# Interface recognition by a transposase minibinder

The target is an IS200/IS605 family transposase from Candidatus Roizmanbacteria.

Target sequence: MNNKYKRLSHSVWLCTYHIVFCPKYRYGILEGKSEVFVRNQLYKLCGQKDQMAIEEINIQPDHVHLILSIPPKYSVSETMGYLKGKVAVRLFENQKELTRRYWGRHLWARGYCVSTVGLDEDKIKKYVKWQQQKEQQG

Starting minibinder sequence: EEIEEELNDDGMRIFVPGEEKITVKDDDDDDDDNPLIKVTVFILTPSGAGFNIEMVYDADDDDDEKKKWFELALLLAKLMEKQ

Structure prediction before any mutation:
């Protein structure tokens, strides 16, 4: 469902995040059985958290694009730690070849990119105006 | 003072107002205590769409790894524009 906004009883807030993260060194390891396993585990882990839901997922060999609804009680950083950490442990247990290659250390690069959904022309105008003011002061 | 950086990639522009250190729960390694850096960038597309993208990466990432994070931020903006 491509709804940019979710309505809540006392506020209208965008609860959906676009997140990209990648394997350590951006190695292209997310394919075949590994891609299927990672995809299935992400859905399973999100299902174990109330109101957390994958709206869309696209897994490429060297990155994951995840559109994720996160309830307000969890931060994006907490959620990513939960998902990335659990998936890494479970993947290494499931596919011993990866464990030997990585020496059981780091599946994922630390970090992620995240943005909320939406085009915001007012923010664009504010950024352009702010940038022009800084150039004039320089 | 904030340092701004513009990167032209297929007409995409990146504005980088600054960075800050944060503490984030380690996602897959218990021996990695290094702080993370959070950088919020604004990406403006040729079509006029604008996206605020928060990049989080290891404070110890070298320039090549940081470049990959900027590439991922651009990728995210492109993917969001197609939505």
């Amino acid at each position: 469902m491509n709804n940019k906004y979710k309505r809540l009883s006392h506020s209208v807030w965008l609860c959906t995040y676009h997140i990209v993260f990648c394997p350590k060194y951006r190695y292209g390891i997310l394919e075949g059985k590994s891609e299927v396993f990672v995809r299935n585990q992400l859905y399973k882990l999100c299902g174990q958290k109330d109101q957390m839901a994958i709206e869309e997922i696209n897994i490429q060999p060297d990155h994951v694009h995840l559109i994720l609804s996160i309830p307000p009680k969890y931060s994006v950083s907490e959620t990513m730690g939960y998902l990335k950490g659990k998936v890494a442990v479970r993947l290494f247990e499931n596919q011993k070849e990866l464990t030997r290659r990585y020496w059981g250390r780091h599946l994922w690069a630390r970090g992620y990119c995240v943005s909320t959904v939406g085009l915001d022309e007012d923010k664009i105008k504010k950024y352009v105006k702010w940038q022009q003011q800084k150039e004039q002061q320089g | 003072e904030e340092i701004e950086e513009e990167l032209n990639d297929d007409g995409m522009r990146i504005f980088v107002p600054g960075e800050e250190k944060i503490t984030v729960k380690d996602d897959d390694d218990d021996d990695d205590d290094n702080p993370l850096i959070k950088v919020t960038v604004f990406i403006l597309t040729p079509s006029g769409a604008g996206f605020n993208i928060e990049m989080v990466y290891d404070a110890d990432d070298d320039d090549d790894e940081k470049k990959k994070w900027f590439e991922l931020a651009l990728l995210l903006a492109k993917l969001m524009e197609k939505q």

Every structure and every effect on binding described here comes from computation, not from experiment.

## The binder's acidic loop and strands

The first design carries D27N/D29S in an aspartate-rich binder loop. D27 forms a salt bridge with target K84, while D29 has no stable partner. The pair is expected to leave affinity unchanged. N27 rests against target G81 and S29 grazes target H106, so the salt bridge seems dispensable, as solvent-exposed ion pairs often are. The starting sequence remains the current lead.

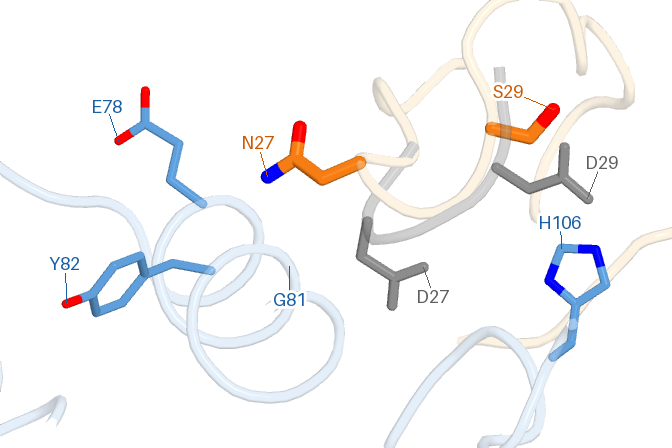
D27N/D29S near target G81, Y82 and H106, with the old binder overlaid on the new pose, old side chains in gray, new ones in orange and target residues in blue. In every panel, a dashed line is a polar contact in that particular model; the discussion ignores those that don't recur across predictions.

F15Y adds a hydroxyl to a binder strand residue that lies against Q131 of a target helix. Predicted affinity stays about the same. Y15 keeps no lasting contact with the target, which suggests that the contact with Q131 contributes little.

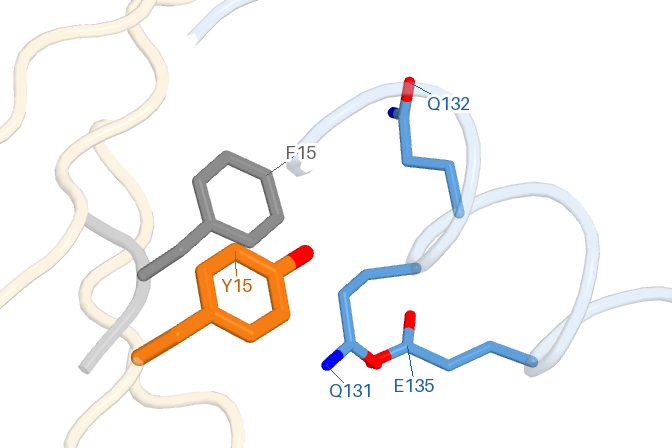
F15Y beside target Q131, Q132 and E135.

D27K reverses the charge of the binder residue paired with target K84. No appreciable change in affinity is expected. K27 has no steady partner, and a flexible lysine can probably avoid repulsion by turning toward water.

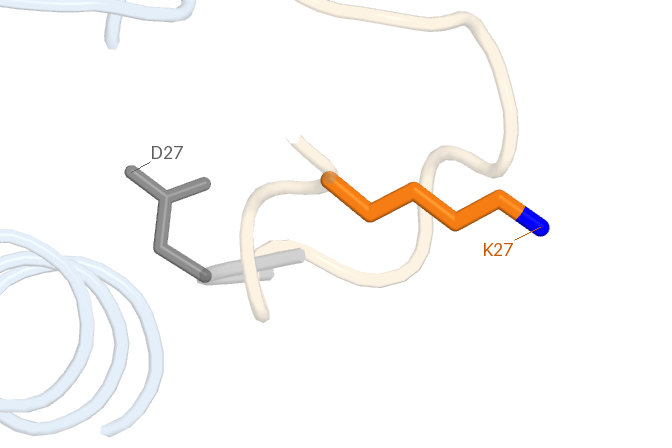
D27K, with the old binder overlaid on the new pose and no target residue near enough to draw.

The next design, F42W/E54M, alters two binder strands. F42 sits against target I124 and Y127, and E54 lies along target V114, sharing a backbone hydrogen bond with it. Together the edits are expected to have little effect on affinity, and neither is kept. The larger W42 also reaches target K123, without evident benefit here. M54 preserves the contacts of E54, as befits a pairing made through the main chain.

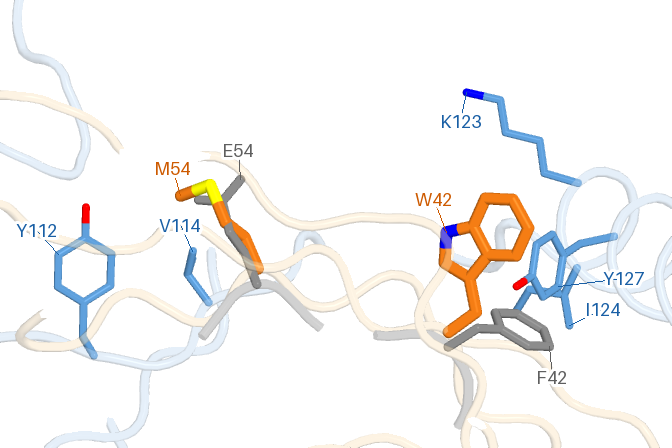
F42W/E54M with target Y112, V114, K123, I124 and Y127.

F15Y/D31Q changes the ring beside target Q131 along with a loop aspartate that has no regular target contact. Modelled affinity is level with that of the current lead. Neither Y15 nor Q31 settles against the target, consistent with the result for F15Y alone.

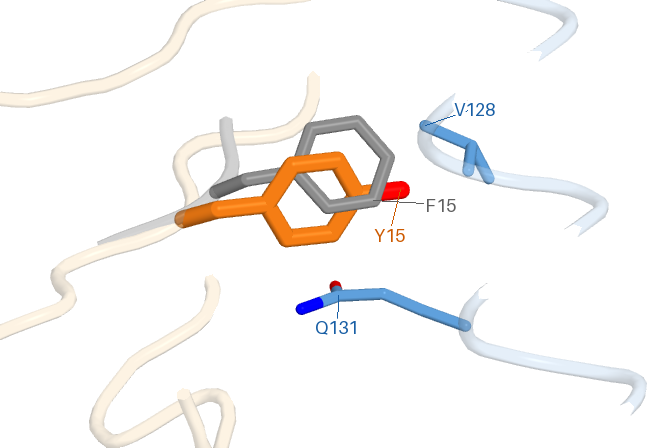
F15Y near target V128 and Q131.

D27W puts a bulky aromatic group in place of the salt bridge to target K84. This design is expected to bind about as well as the current lead. W27 only brushes target G81 and G85, apparently finding no pocket in which to bury its ring.

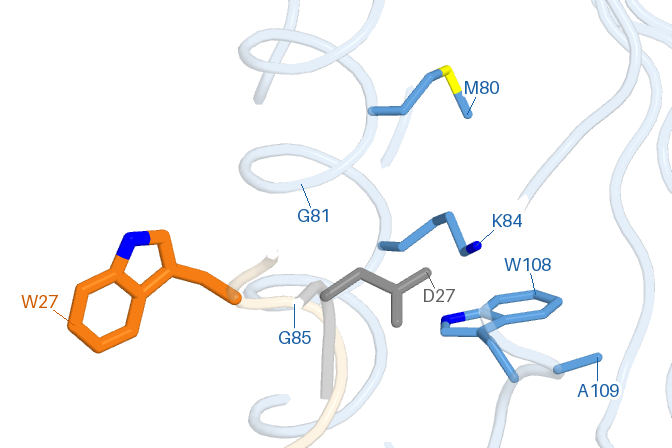
D27W among target M80, G81, K84, G85, W108 and A109.

E4G removes a side chain from the binder's first strand, at a position with no persistent target contact. The predicted effect on affinity is negligible. G4 is likewise unengaged, so there is presumably little at the interface to lose.

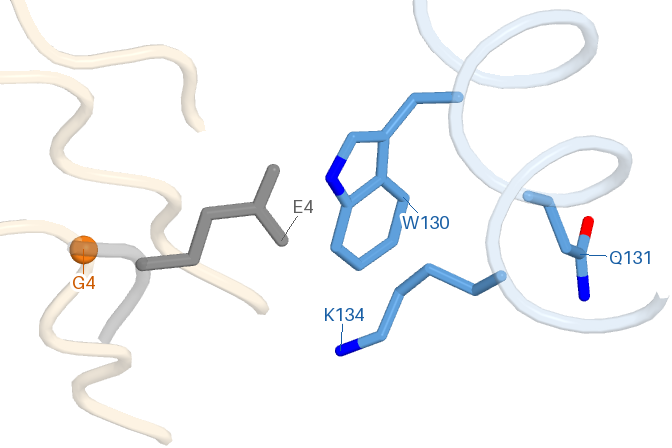
E4G near target W130, Q131 and K134.

In D26S/Y57W, both original binder residues are marginal contacts: loop residue D26 skims target R110, and strand residue Y57 skims R110 and G111. Affinity is expected to hold steady. S26 loses touch with the target and W57 only grazes R110, suggesting that the larger ring adds little buried surface.

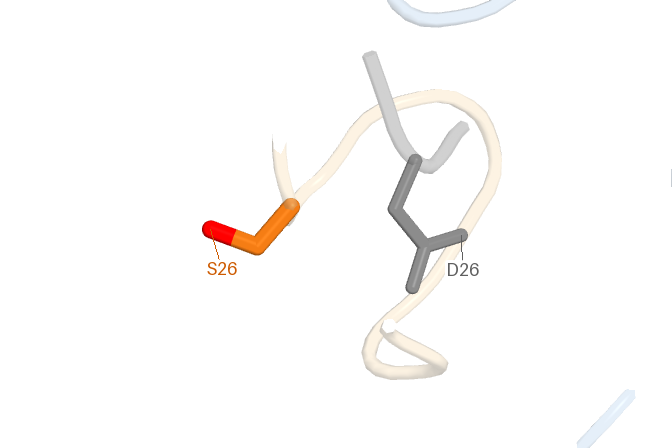
D26S, with the old binder superposed on the new pose and no target residue within drawing range.

## The binder sheet at target I124 and Y127

F42W/D63E enlarges the ring that meets target I124 and Y127 and lengthens a binder helix residue with no stable target partner. This design is expected to enhance affinity, and it becomes the current lead with both edits carried forward. W42 spans target K123, I124 and Y127, binder F15 gains a contact with target V128, and E63 stays unengaged. Broader coverage of the target helix by the indole is a plausible cause. However, F42W/E54M gives no predicted gain, and the contacts do not explain the difference, so this result belongs to the pair.

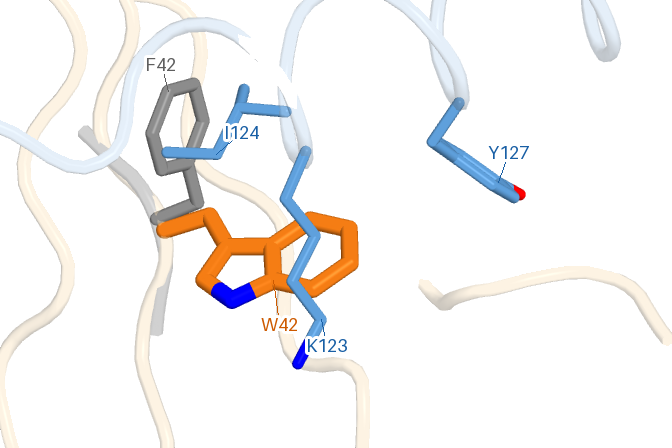
F42W against target K123, I124 and Y127.

D27G/W42F trims D27, which now only grazes target G81, K84 and G85, and shrinks the ring covering target K123, I124 and Y127. The combination is expected to reduce affinity and is set aside. G27 stays lightly in touch with G81, while F42 no longer reaches K123. Binder I3 also loses target Y127, and binder F15 loses target V128. Given the tolerance of position 27 so far, the smaller ring is the likelier cause, perhaps because tryptophan helps to seat neighboring contacts.

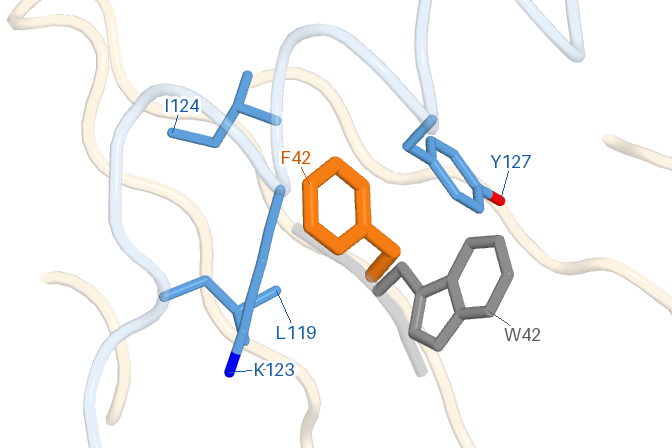
W42F with target L119, K123, I124 and Y127.

## The binder helix at target C22 to R26

K68M edits a binder helix residue that donates a hydrogen bond to the backbone of target Y25. The edit is expected to enhance affinity, and it joins F42W/D63E in the current lead. M68 gives up the hydrogen bond and nestles against target C22 and R26. Elsewhere, binder E65 forms a salt bridge with target K24, and binder L44 meets target V128. Methionine probably suits this loop because it offers a flexible nonpolar chain without bringing another positive charge close to K24 and R26.

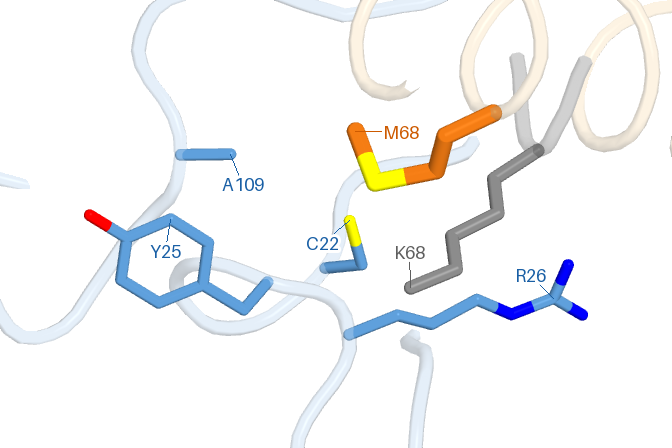
K68M beside target C22, Y25, R26 and A109.

## The interface near target K84 and R110

D27G now appears alone, removing a side chain in faint contact with target G81 and G85. Predicted affinity is essentially unaltered. G27 skims target G81, K84 and G85, while binder D26 gains a salt bridge to K84 and a hydrogen bond to the backbone of target G111. The loop's acids may thus substitute for one another. Although the current lead has changed in between, this result also points to W42F as the source of the loss in D27G/W42F.

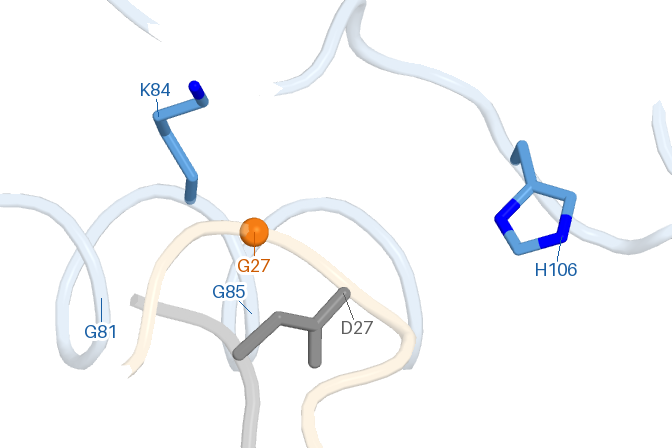
D27G near target G81, K84, G85 and H106.

D32A/L36F changes two binder residues that lie against target R110, with loop residue D32 also supplying a salt bridge. The design is expected neither to enhance nor to reduce affinity. A32 disengages and binder N34 loses its backbone hydrogen bond to R110, but F36 maintains the strand's contact with that arginine, and binder Q83 meets target H18. Gains may offset losses, or the polar contacts may be worth little.

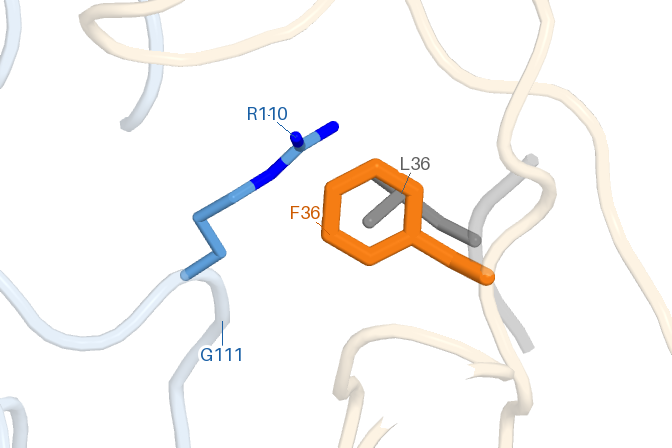
L36F next to target R110 and G111.

## The helix's C-terminal half and the binder strands

D29N/L79Y combines an edit in the loop, where D29 brushes target G85 and V89, with one in the helix, where L79 leans on target H65. Little change in affinity is expected. N29 has no lasting contact, whereas Y79 lies against target H63 and H65 and hydrogen bonds to target N58 and H63. The new bonds may merely repay the cost of stripping water from these polar groups.

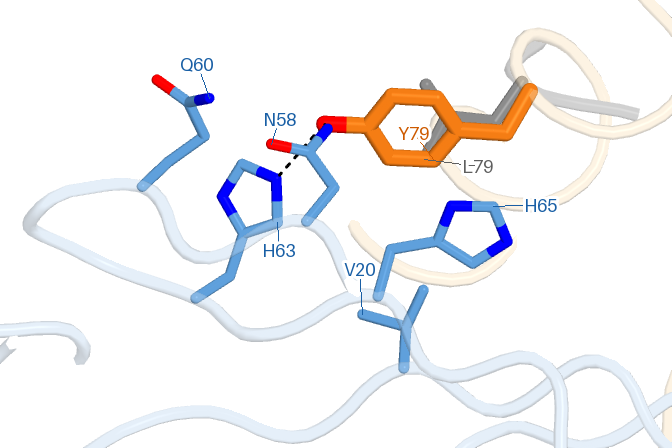
L79Y among target V20, N58, Q60, H63 and H65.

W42A/M80R removes the indole from its site on target K123, I124 and Y127 and replaces a helix methionine that contacts target H18 and S115. These edits are expected to reduce affinity, so the current lead stands. A42 makes no sustained contact, while R80 keeps both partners and adds a hydrogen bond to S115. Binder F15 and L44 lose target Y127 and V128, respectively, and the backbone hydrogen bond between binder N52 and S115 disappears. Loss of the large ring fits the W42F result, although the arginine could also contribute.

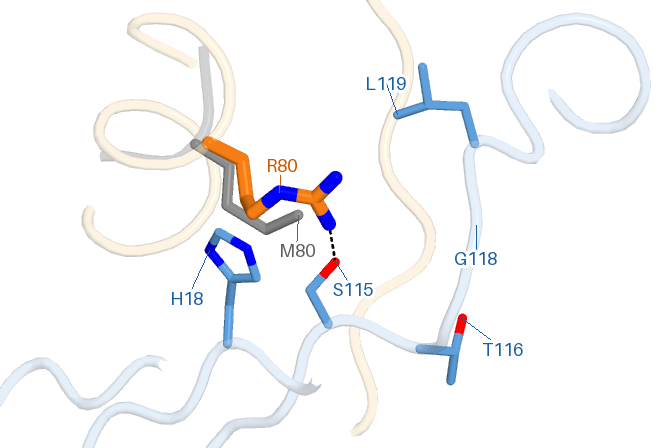
M80R with target H18, S115, T116, G118 and L119.

V24L/L74I makes conservative edits at binder strand residue V24, which just reaches target S77, and helix residue L74, which has no steady target contact. Expected affinity is comparable to that of the current lead. L24 fits more closely against S77, I74 remains unengaged, and binder Q83 contacts target H18. A small polar serine probably offers little reward for extra hydrocarbon.

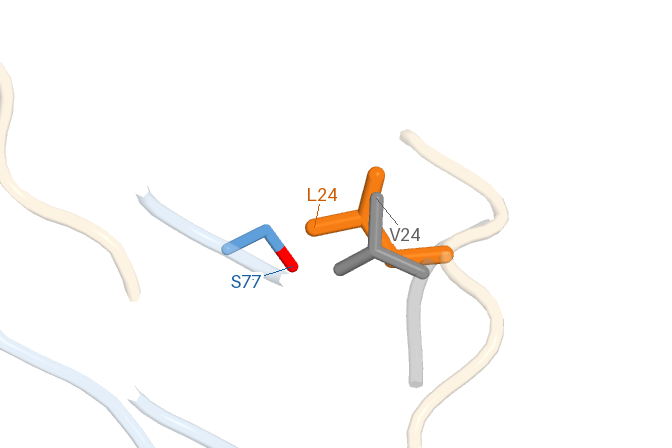
V24L beside target S77.

## The whole interface

The best design overall carries F42W/D63E/K68M and is expected to bind more tightly than the starting minibinder. Its interface is modelled with confidence.

Final sequence: EEIEEELNDDGMRIFVPGEEKITVKDDDDDDDDNPLIKVTVWILTPSGAGFNIEMVYDADDDEDEKKMWFELALLLAKLMEKQ

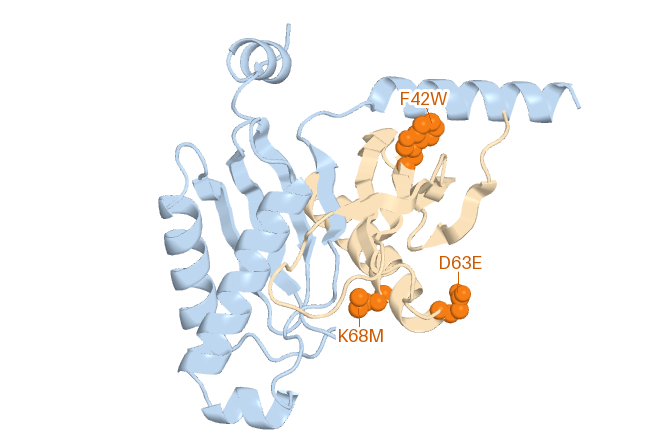
The final complex, with the target in pale blue, the binder in pale orange and the side chains of F42W/D63E/K68M as orange spheres.

The predictions favor a large aromatic side chain at binder position 42, covering target K123, I124 and Y127, with binder I3, F15 and L44 meeting the same helix. They also favor an uncharged, flexible side chain at position 68, against target C22 and R26. A single edit supports methionine at 68, whereas the case for tryptophan at 42 rests on combinations, and the role of D63E is unresolved.

In the model, binder E54 and V56 pair through their backbones with target V114 and Y112. The binder's hydrophobic helix residues W69, L72 and L76 cover the target surface around V20 and C113, and binder D58 forms a salt bridge with target R110. Of these, only E54 is edited, so the argument for preserving them is structural.

The predictions argue against shrinking position 42 or restoring lysine at 68, and they leave arginine at 80 in doubt. They show no clear reward for changing charge or bulk in the acidic loop, or for adding hydrogen bonds at the rim. What they favor is close nonpolar contact with the target helix around I124 and the target loop around R26.